# Recognizing a Helical Surface on the Trp Operon Repressor: A Nanobody Case Study

An arginine stands out on this surface. Its long, positively charged side chain rises from a helix among proline, isoleucine and leucine, so a binder here must satisfy a charge and cover greasy ground at once. The target is the Trp operon repressor from Xanthomonadales, shown as a sequence that may be one domain of the protein. The binder is a nanobody. All structures and binding effects described here are computed estimates, and none has been tested experimentally.

Target sequence: MEHLAALDSPEEIRWLLEQLLTDRELHDIGDRLHIYSLLVSGEYSQRAIAQLAKVSISKVERGASNARSPKVRAYFRKHFPA

Starting nanobody: QVQLQESGGGLVQAGGSLRLSCAASRSLFFLGINNWYRQPPGMQRELVATISYRDVPTYADSVKGRFTISRDRARNTVYLQMNSLKPEDTGVYYCNAVDLLLTLVGAENYWGQGTQVTVSS

Here is the predicted structure of the unmutated complex.
Amino acid sequence: MEHLAALDSPEEIRWLLEQLLTDRELHDIGDRLHIYSLLVSGEYSQRAIAQLAKVSISKVERGASNARSPKVRAYFRKHFPA
Amino acid sequence: QVQLQESGGGLVQAGGSLRLSCAASRSLFFLGINNWYRQPPGMQRELVATISYRDVPTYADSVKGRFTISRDRARNTVYLQMNSLKPEDTGVYYCNAVDLLLTLVGAENYWGQGTQVTVSS
Repeated sequence: MEHLAALDSPEEIRWLLEQLLTDRELHDIGDRLHIYSLLVSGEYSQRAIAQLAKVSISKVERGASNARSPKVRAYFRKHFPA
Repeated sequence: QVQLQESGGGLVQAGGSLRLSCAASRSLFFLGINNWYRQPPGMQRELVATISYRDVPTYADSVKGRFTISRDRARNTVYLQMNSLKPEDTGVYYCNAVDLLLTLVGAENYWGQGTQVTVSS
């Protein structure tokens, strides 16, 4: 954990994550990030999100359950502006 | 930081074709979304095509069936094949890159300088 906190830039963090994770793990993270960004926009139904992100409705439902937290919602709204 | 450079624009008659290229100064992002936007004369920039990190393309209704977005990660290049061009396709075309991982830390989108496409009747 101290190694990650010592990184100087977002690009270094992205590079390190891409070295440490498999392609499958990265795609799963990408799916979750994409779902959160669409959920916090407030513009889409869960079904529309599943179609747009090309993920199962169960992945979207899991993301929506996690996004019930006001802290989670606030974080992603701040970092994924519409 | 990535720099994007569009090429392949020009003047073409209605019904013609053009292929736009967007060369990136470094490897394309693994969790990257690449977009093509266009700005018609006197109008706002509008989204034309998207290719997701999973290589899934999507298109604006006005270009479906005529345009094809593709990405060659080995050449760090994104393409827009434009067929059956119409005068209303005239505008400056911009490529755009989004790194989903960098959105966690507030990183901005990356934009090219644009390439002019003019479709004469």

Numbering is sequential along each chain, not an antibody scheme. The arginine is the target's Arg14, and the starting binder's Asp99 forms a salt bridge with it. Nearby, the target's Asp31 and the backbone of its Gly30 offer polar partners, while Leu33, Tyr75 and Phe80 present nonpolar surface. Each round changes the best design so far, the incumbent.

## 1. Leu31 to Thr

The binder with Leu31 changed to Thr is predicted to fall far behind the incumbent, which stays in place. Leu31 lies in CDR1 and packs on the target's Leu26, His27 and Gly30. With Thr31 the model finds no dependable placement, so no new contacts can be read. A likely reason is that threonine, smaller and more polar, covers this patch less well.

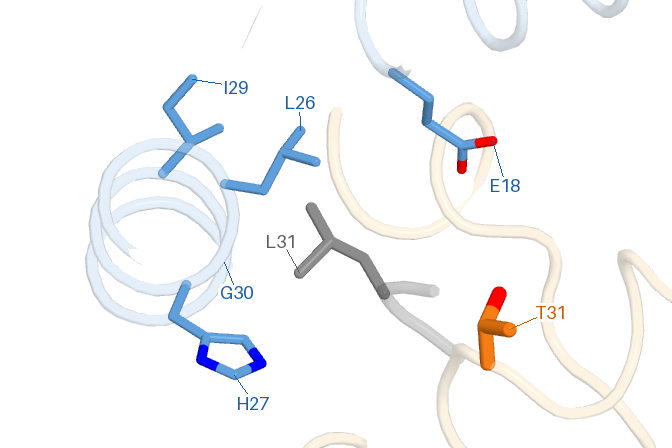
Leu31 to Thr, laid onto the earlier design's pose, with the old side chain in gray, the new one in orange and target residues including Leu26, His27 and Gly30 in blue. Dashes in these pictures mark polar contacts in a single prediction; some don't hold up in repeat predictions, and the text doesn't count them.

## 2. Ala107 to Gly

Ala107 to Gly is evaluated next, and the predicted call is favorable: the mutation is carried forward. Ala107, in CDR3, has no steady contact with the target, and Gly107 only grazes Pro10. The changes lie elsewhere. The binder's Tyr53 now packs on His27, Val56 on Leu52, and Arg54 on Lys54 instead of His27. Contacts from Gln1 to Glu11 and from Arg26 to Arg14 disappear. The smaller residue may let the loop settle differently, but the contacts do not prove it.

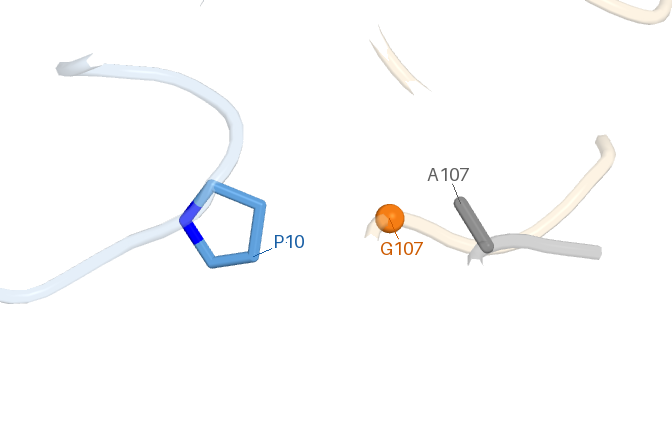
Ala107 to Gly beside the target's Pro10.

## 3. Tyr53 to Asn with Leu104 to Ile

The effect of Tyr53 to Asn and Leu104 to Ile together, judged against the incumbent, is a large predicted reduction; neither is kept. In CDR2, Tyr53 hydrogen-bonds to Asp31 and to the backbone of Gly30 and Asp31, and packs on His27, Gly30 and His34. In CDR3, Leu104 packs on Leu33, Tyr75 and Phe80, while its backbone hydrogen-bonds to Tyr75. The double mutant has no reliable pose. Losing tyrosine's large aromatic ring may contribute, but the pair cannot be separated here.

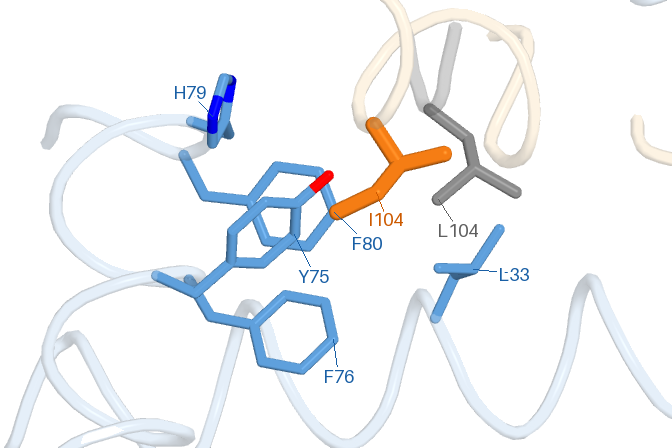
Leu104 to Ile near the target's Leu33, Tyr75, Phe76, His79 and Phe80.

## 4. Arg54 to Glu with Leu104 to Phe

The binder with Arg54 changed to Glu and Leu104 to Phe is predicted to outbind the incumbent, and both mutations are carried forward. In CDR2, Arg54 had a salt bridge with Asp31. Glu54 gives that up and sits near the like-charged Asp31, but hydrogen-bonds to His27 and still packs on Lys54, to which its backbone also hydrogen-bonds. Phe104 keeps Leu33, Tyr75 and the backbone bond to Tyr75, exchanging Phe80 for Phe76. Its larger aromatic surface may help against these residues, though the credit remains shared.

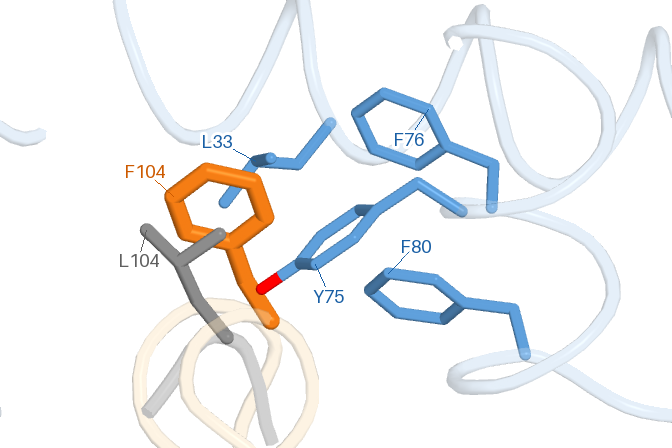
Leu104 to Phe facing the target's Leu33, Tyr75, Phe76 and Phe80.

## 5. Tyr53 to Ser

Tyr53 to Ser is evaluated alone, and the predicted call is strongly unfavorable; Tyr53 stays. In the incumbent it packs on His27, Gly30 and His34 and hydrogen-bonds to Asp31 and to the backbone of Gly30 and Asp31. The serine variant yields no pose worth interpreting. Serine keeps a hydroxyl but lacks the ring, which suggests that polarity without size is not enough.

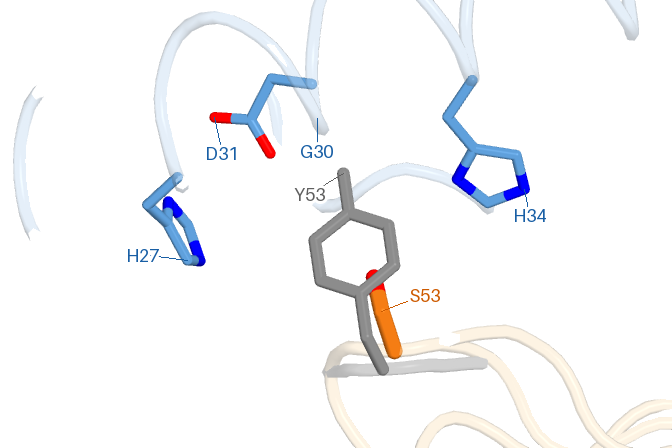
Tyr53 to Ser, laid onto the earlier design's pose, near the target's His27, Gly30, Asp31 and His34.

## 6. Gly107 to Phe

The effect of Gly107 to Phe, judged against the incumbent, is a large predicted reduction, so glycine is retained. Gly107 makes only a glancing contact with Pro10. With phenylalanine, the predicted arrangement is too uncertain to assign contacts. The bulk of the new ring is the probable difficulty at a position that carries almost no side chain.

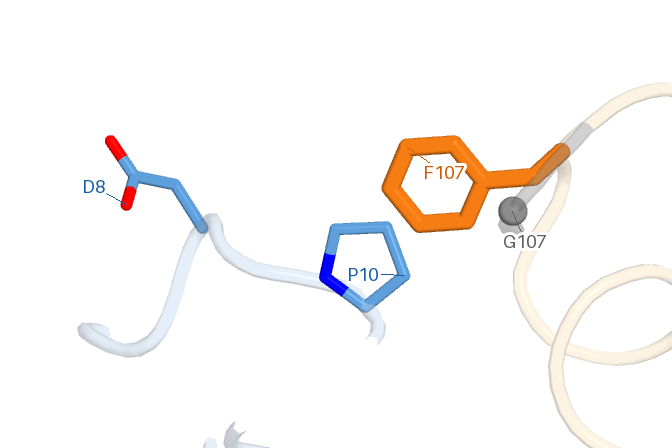
Gly107 to Phe near the target's Asp8 and Pro10.

## 7. Leu31 to Gly with Val105 to Leu

The binder with Leu31 changed to Gly and Val105 to Leu is predicted to trail the incumbent by a wide margin, and neither mutation is kept. Leu31 packs on Leu26 and Gly30; Val105, in CDR3, packs on Pro10 and Ile13. Confidence in the pose is lost for the pair. Glycine removes the whole nonpolar side chain at position 31, a plausible cause, but this round does not isolate it.

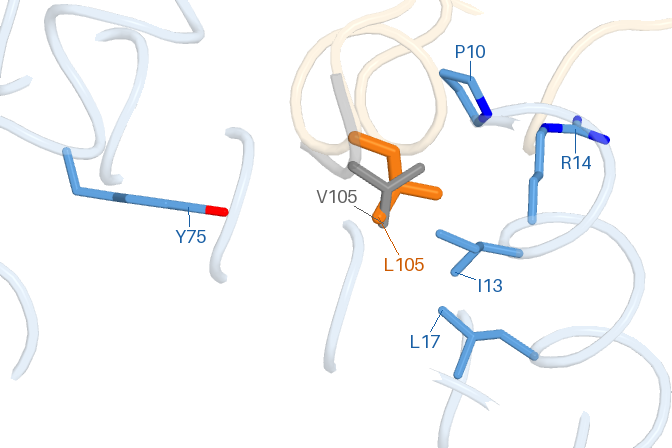
Val105 to Leu near the target's Pro10, Ile13, Arg14, Leu17 and Tyr75.

## 8. Gly107 to Leu

Gly107 to Leu is evaluated, and the predicted call is again strongly unfavorable; Gly107 remains. Its slight touch on Pro10 is not replaced by any contact that can be trusted. Since leucine is nonpolar but not aromatic, size looks like the shared problem with phenylalanine here.

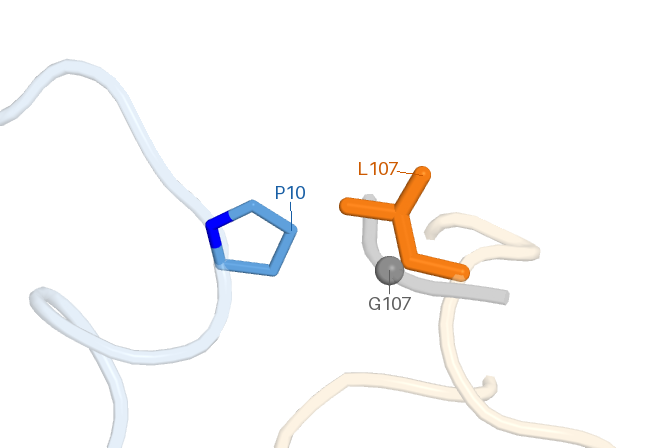
Gly107 to Leu beside the target's Pro10.

## 9. Ser52 to Thr with Val105 to Leu

The effect of Ser52 to Thr and Val105 to Leu together, judged against the incumbent, is a predicted improvement, and both are carried forward. In CDR2, Ser52 lightly touches His34 and Leu52; Thr52 packs properly on His34. Leu105 keeps Pro10 and Ile13 and adds Arg14. Elsewhere, the binder's Leu101 gains Leu33, while Leu31 loosens its hold on Leu26 and Gly30. Slightly larger side chains probably cover more surface, but the pair shares the credit.

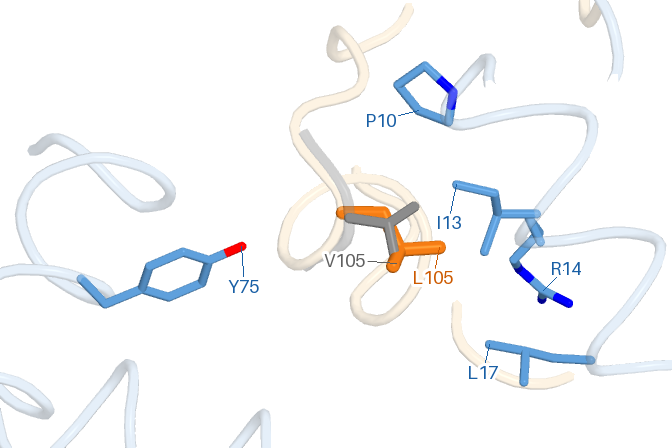
Val105 to Leu near the target's Pro10, Ile13, Arg14, Leu17 and Tyr75.

## 10. Val56 to Met with Leu100 to Thr

The binder with Val56 changed to Met and Leu100 to Thr is predicted to be far weaker than the incumbent, which is unchanged. Val56, in CDR2, packs on Leu52 and Lys54. Leu100, in CDR3, packs on Leu33, His34 and Phe80. No dependable pose emerges for the double mutant. Threonine's added polarity may suit the nonpolar Leu33 and Phe80 poorly, but methionine's part is unresolved.

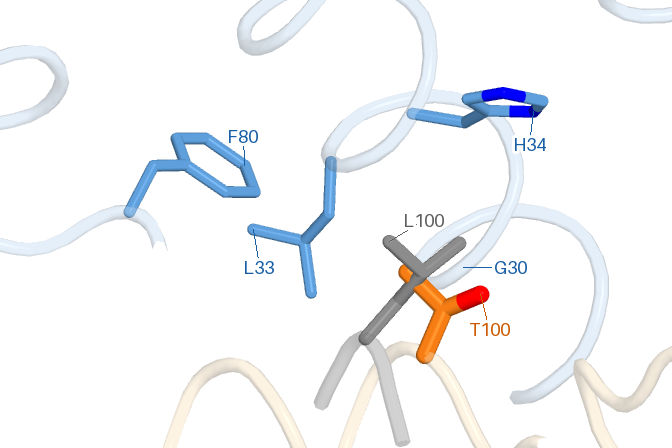
Leu100 to Thr near the target's Gly30, Leu33, His34 and Phe80.

## 11. Leu102 to Ser

Leu102 to Ser is evaluated, and the predicted call is strongly unfavorable; leucine stays. Leu102, in CDR3, packs on Pro10, Glu11 and Arg14. Ser102 trades all that packing for a hydrogen bond to Arg14. Phe29 and Leu31 pick up contacts with Arg14 and Gly30, respectively, without rescuing the design. One polar contact probably does not repay the lost nonpolar cover.

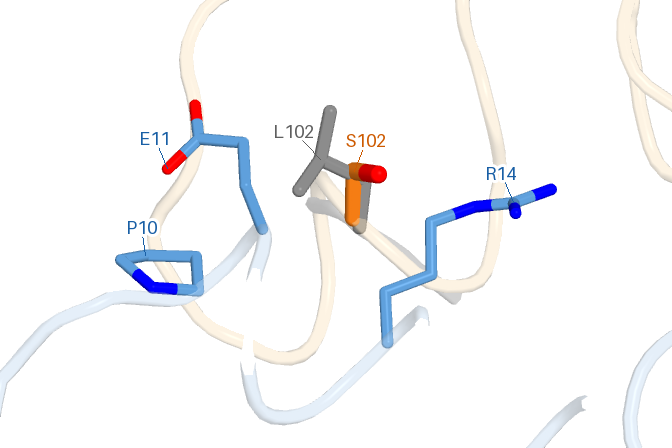
Leu102 to Ser near the target's Pro10, Glu11 and Arg14.

## 12. Leu102 to Val

The effect of Leu102 to Val, judged against the incumbent, is predicted to be neutral, and the incumbent keeps its leucine. Val102 still packs on Glu11 and Arg14 but leaves Pro10. Leu105 also loses Arg14, and the binder's Arg26 comes close to that like-charged residue. Valine's retained nonpolar character may explain why so little changes overall.

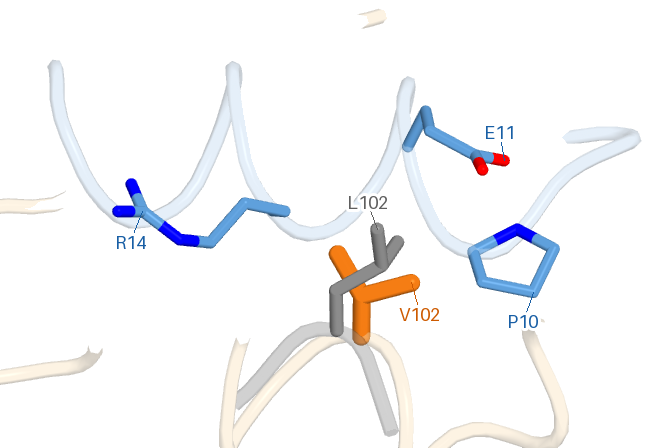
Leu102 to Val near the target's Pro10, Glu11 and Arg14.

## 13. Tyr53 to Val

The binder with Tyr53 changed to Val is predicted to do far worse than the incumbent, so tyrosine is kept. Tyr53 packs on His27 and His34 and hydrogen-bonds to Asp31 and the backbone of Gly30 and Asp31. Val53 holds no steady contact at all, and Phe30 loses Asp23. Valine has neither the ring nor a polar group to take over these roles.

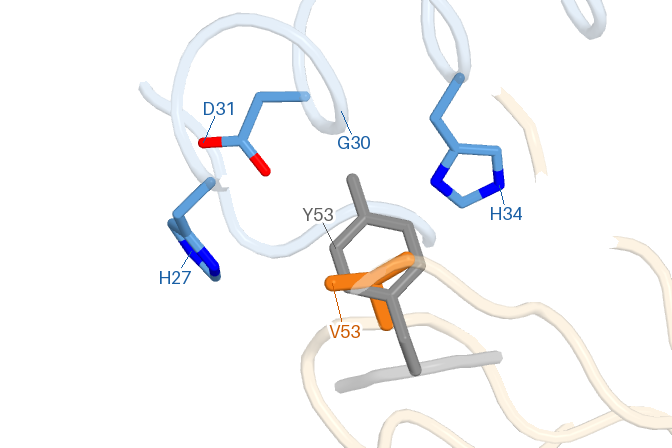
Tyr53 to Val near the target's His27, Gly30, Asp31 and His34.

## 14. Leu100 to Trp

Leu100 to Trp is evaluated, and the predicted call is strongly unfavorable; Leu100 stays. Trp100 packs on Gly30, His34, Ser37 and Phe80 and hydrogen-bonds to His34, but loses Leu33. The whole pose shifts: new salt bridges join Arg26 to Glu18 and Glu54 to Arg24, while Tyr53 loses its bond to the Gly30 backbone. Tryptophan is probably too large for leucine's place.

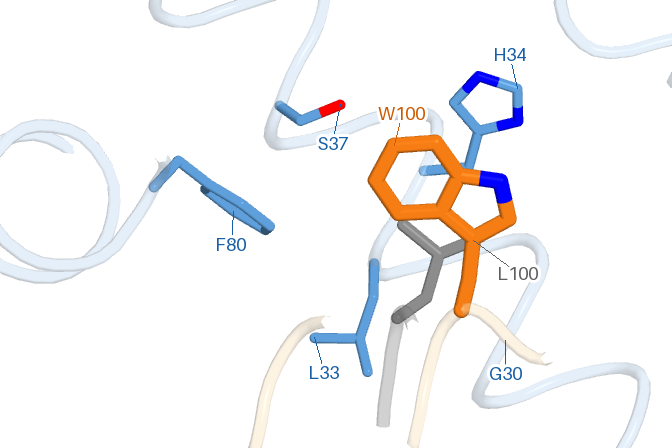
Leu100 to Trp near the target's Gly30, Leu33, His34, Ser37 and Phe80.

## 15. Leu31 to Tyr

The effect of Leu31 to Tyr, judged against the incumbent, is a large predicted reduction, and the mutation is dropped. Leu31 now only brushes Arg14, Leu26 and Gly30. Tyr31 packs on Leu26, His27 and Gly30 and hydrogen-bonds to the His27 backbone, while Tyr53 loses its bond to the Gly30 backbone. That single loss hardly accounts for so large a drop; the contacts leave it unexplained.

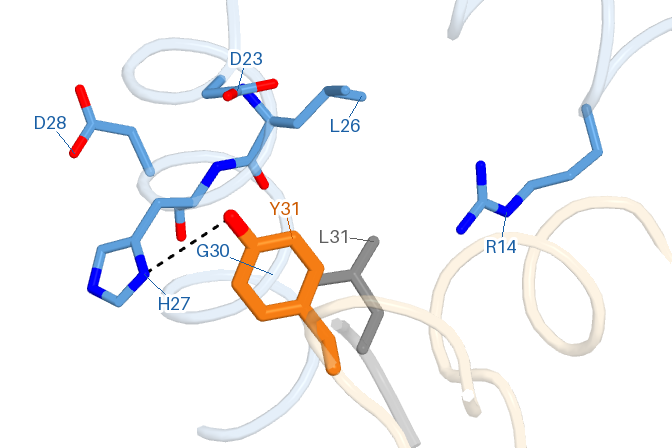
Leu31 to Tyr near the target's Arg14, Asp23, Leu26, His27, Asp28 and Gly30.

## 16. Leu100 to Val

The binder with Leu100 changed to Val is predicted to perform far below the incumbent, and leucine is retained. Leu100 packs on Leu33, His34 and Phe80; the valine variant gives no pose firm enough to show what replaces them. Valine is nonpolar too, so its smaller size is the likely weakness.

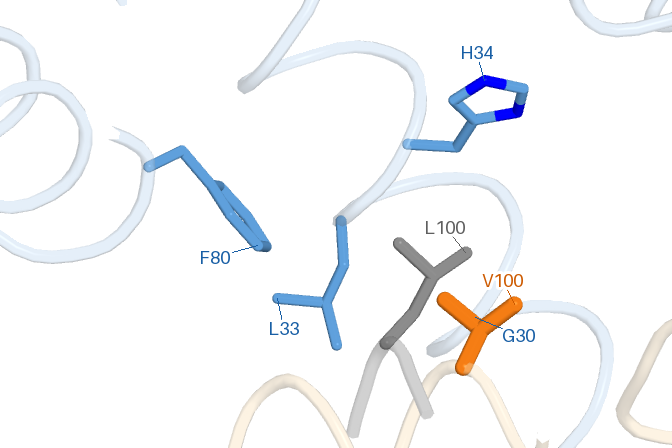
Leu100 to Val near the target's Gly30, Leu33, His34 and Phe80.

## 17. Phe30 to Pro

Phe30 to Pro is evaluated, and the predicted call is favorable; the mutation joins the incumbent. Phe30, in CDR1, packs on Asp23, Leu26 and His27. Pro30 keeps Leu26 and His27 but gives up Asp23, and Arg26 again lies near the like-charged Arg14. These contacts do not explain the gain.

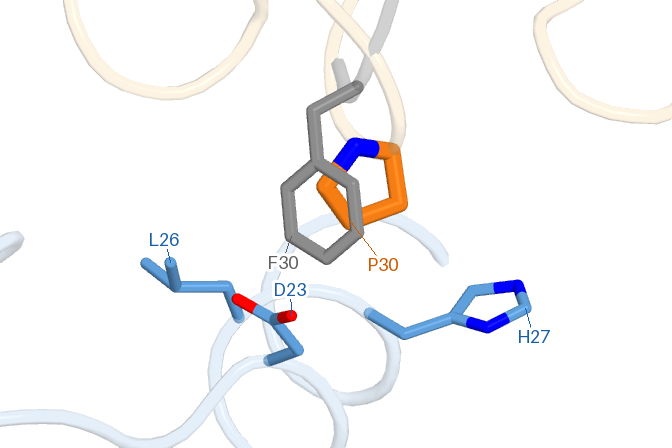
Phe30 to Pro near the target's Asp23, Leu26 and His27.

## The best design

This last design is the overall best, predicted to bind far better than the starting nanobody. It carries Pro30, Thr52, Glu54, Phe104, Leu105 and Gly107.

Final nanobody: QVQLQESGGGLVQAGGSLRLSCAASRSLFPLGINNWYRQPPGMQRELVATITYEDVPTYADSVKGRFTISRDRARNTVYLQMNSLKPEDTGVYYCNAVDLLLTFLGGENYWGQGTQVTVSS

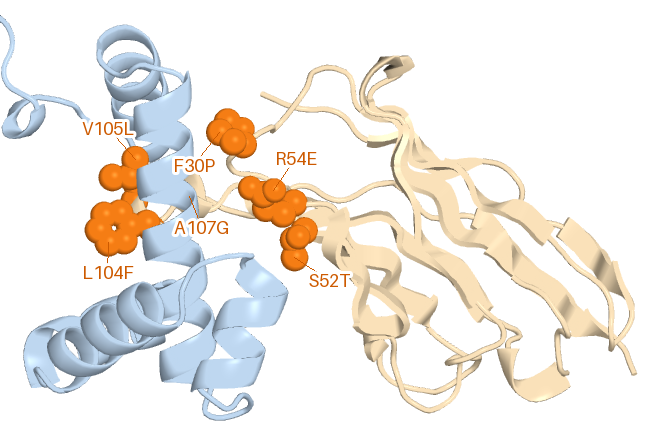
The whole final complex, with the target in pale blue, the binder in pale orange and the side chains that differ from the start as orange spheres.

## What this target wants from a binder

The predictions favor a tyrosine at binder position 53, where it combines aromatic packing on His34 with hydrogen bonds to Asp31 and the Gly30 backbone. Serine and valine each fail alone; asparagine fails only in company, so its own effect is less certain.

Position 100 calls for leucine against Leu33, His34 and Phe80. Valine and tryptophan fail on either side of its size, and threonine fails within a pair. Position 102 needs a nonpolar side chain by Pro10, Glu11 and Arg14: leucine and valine serve about equally, serine poorly. Asp99, never varied, keeps its salt bridge with Arg14.

Phenylalanine at 104, against Leu33, Tyr75, Phe76 and Phe80, and leucine at 105, over Pro10, Ile13 and Arg14, both belong to favored designs. Each arrives with a partner, Glu54 and Thr52 respectively, so their separate worth is open.

Position 107 favors glycine; alanine is less favored, and phenylalanine and leucine are much worse. Position 31 is best left as leucine, since threonine and tyrosine fail alone and glycine fails in a pair, though its visible contacts are modest. Proline suits position 30 for reasons the contacts do not reveal.

The things to avoid are bulk at 107, small or purely nonpolar replacements for Tyr53, and polar replacements for the leucine at 102. New contacts alone are no guarantee: Trp100 and Tyr31 both gain some and are still predicted to bind far worse.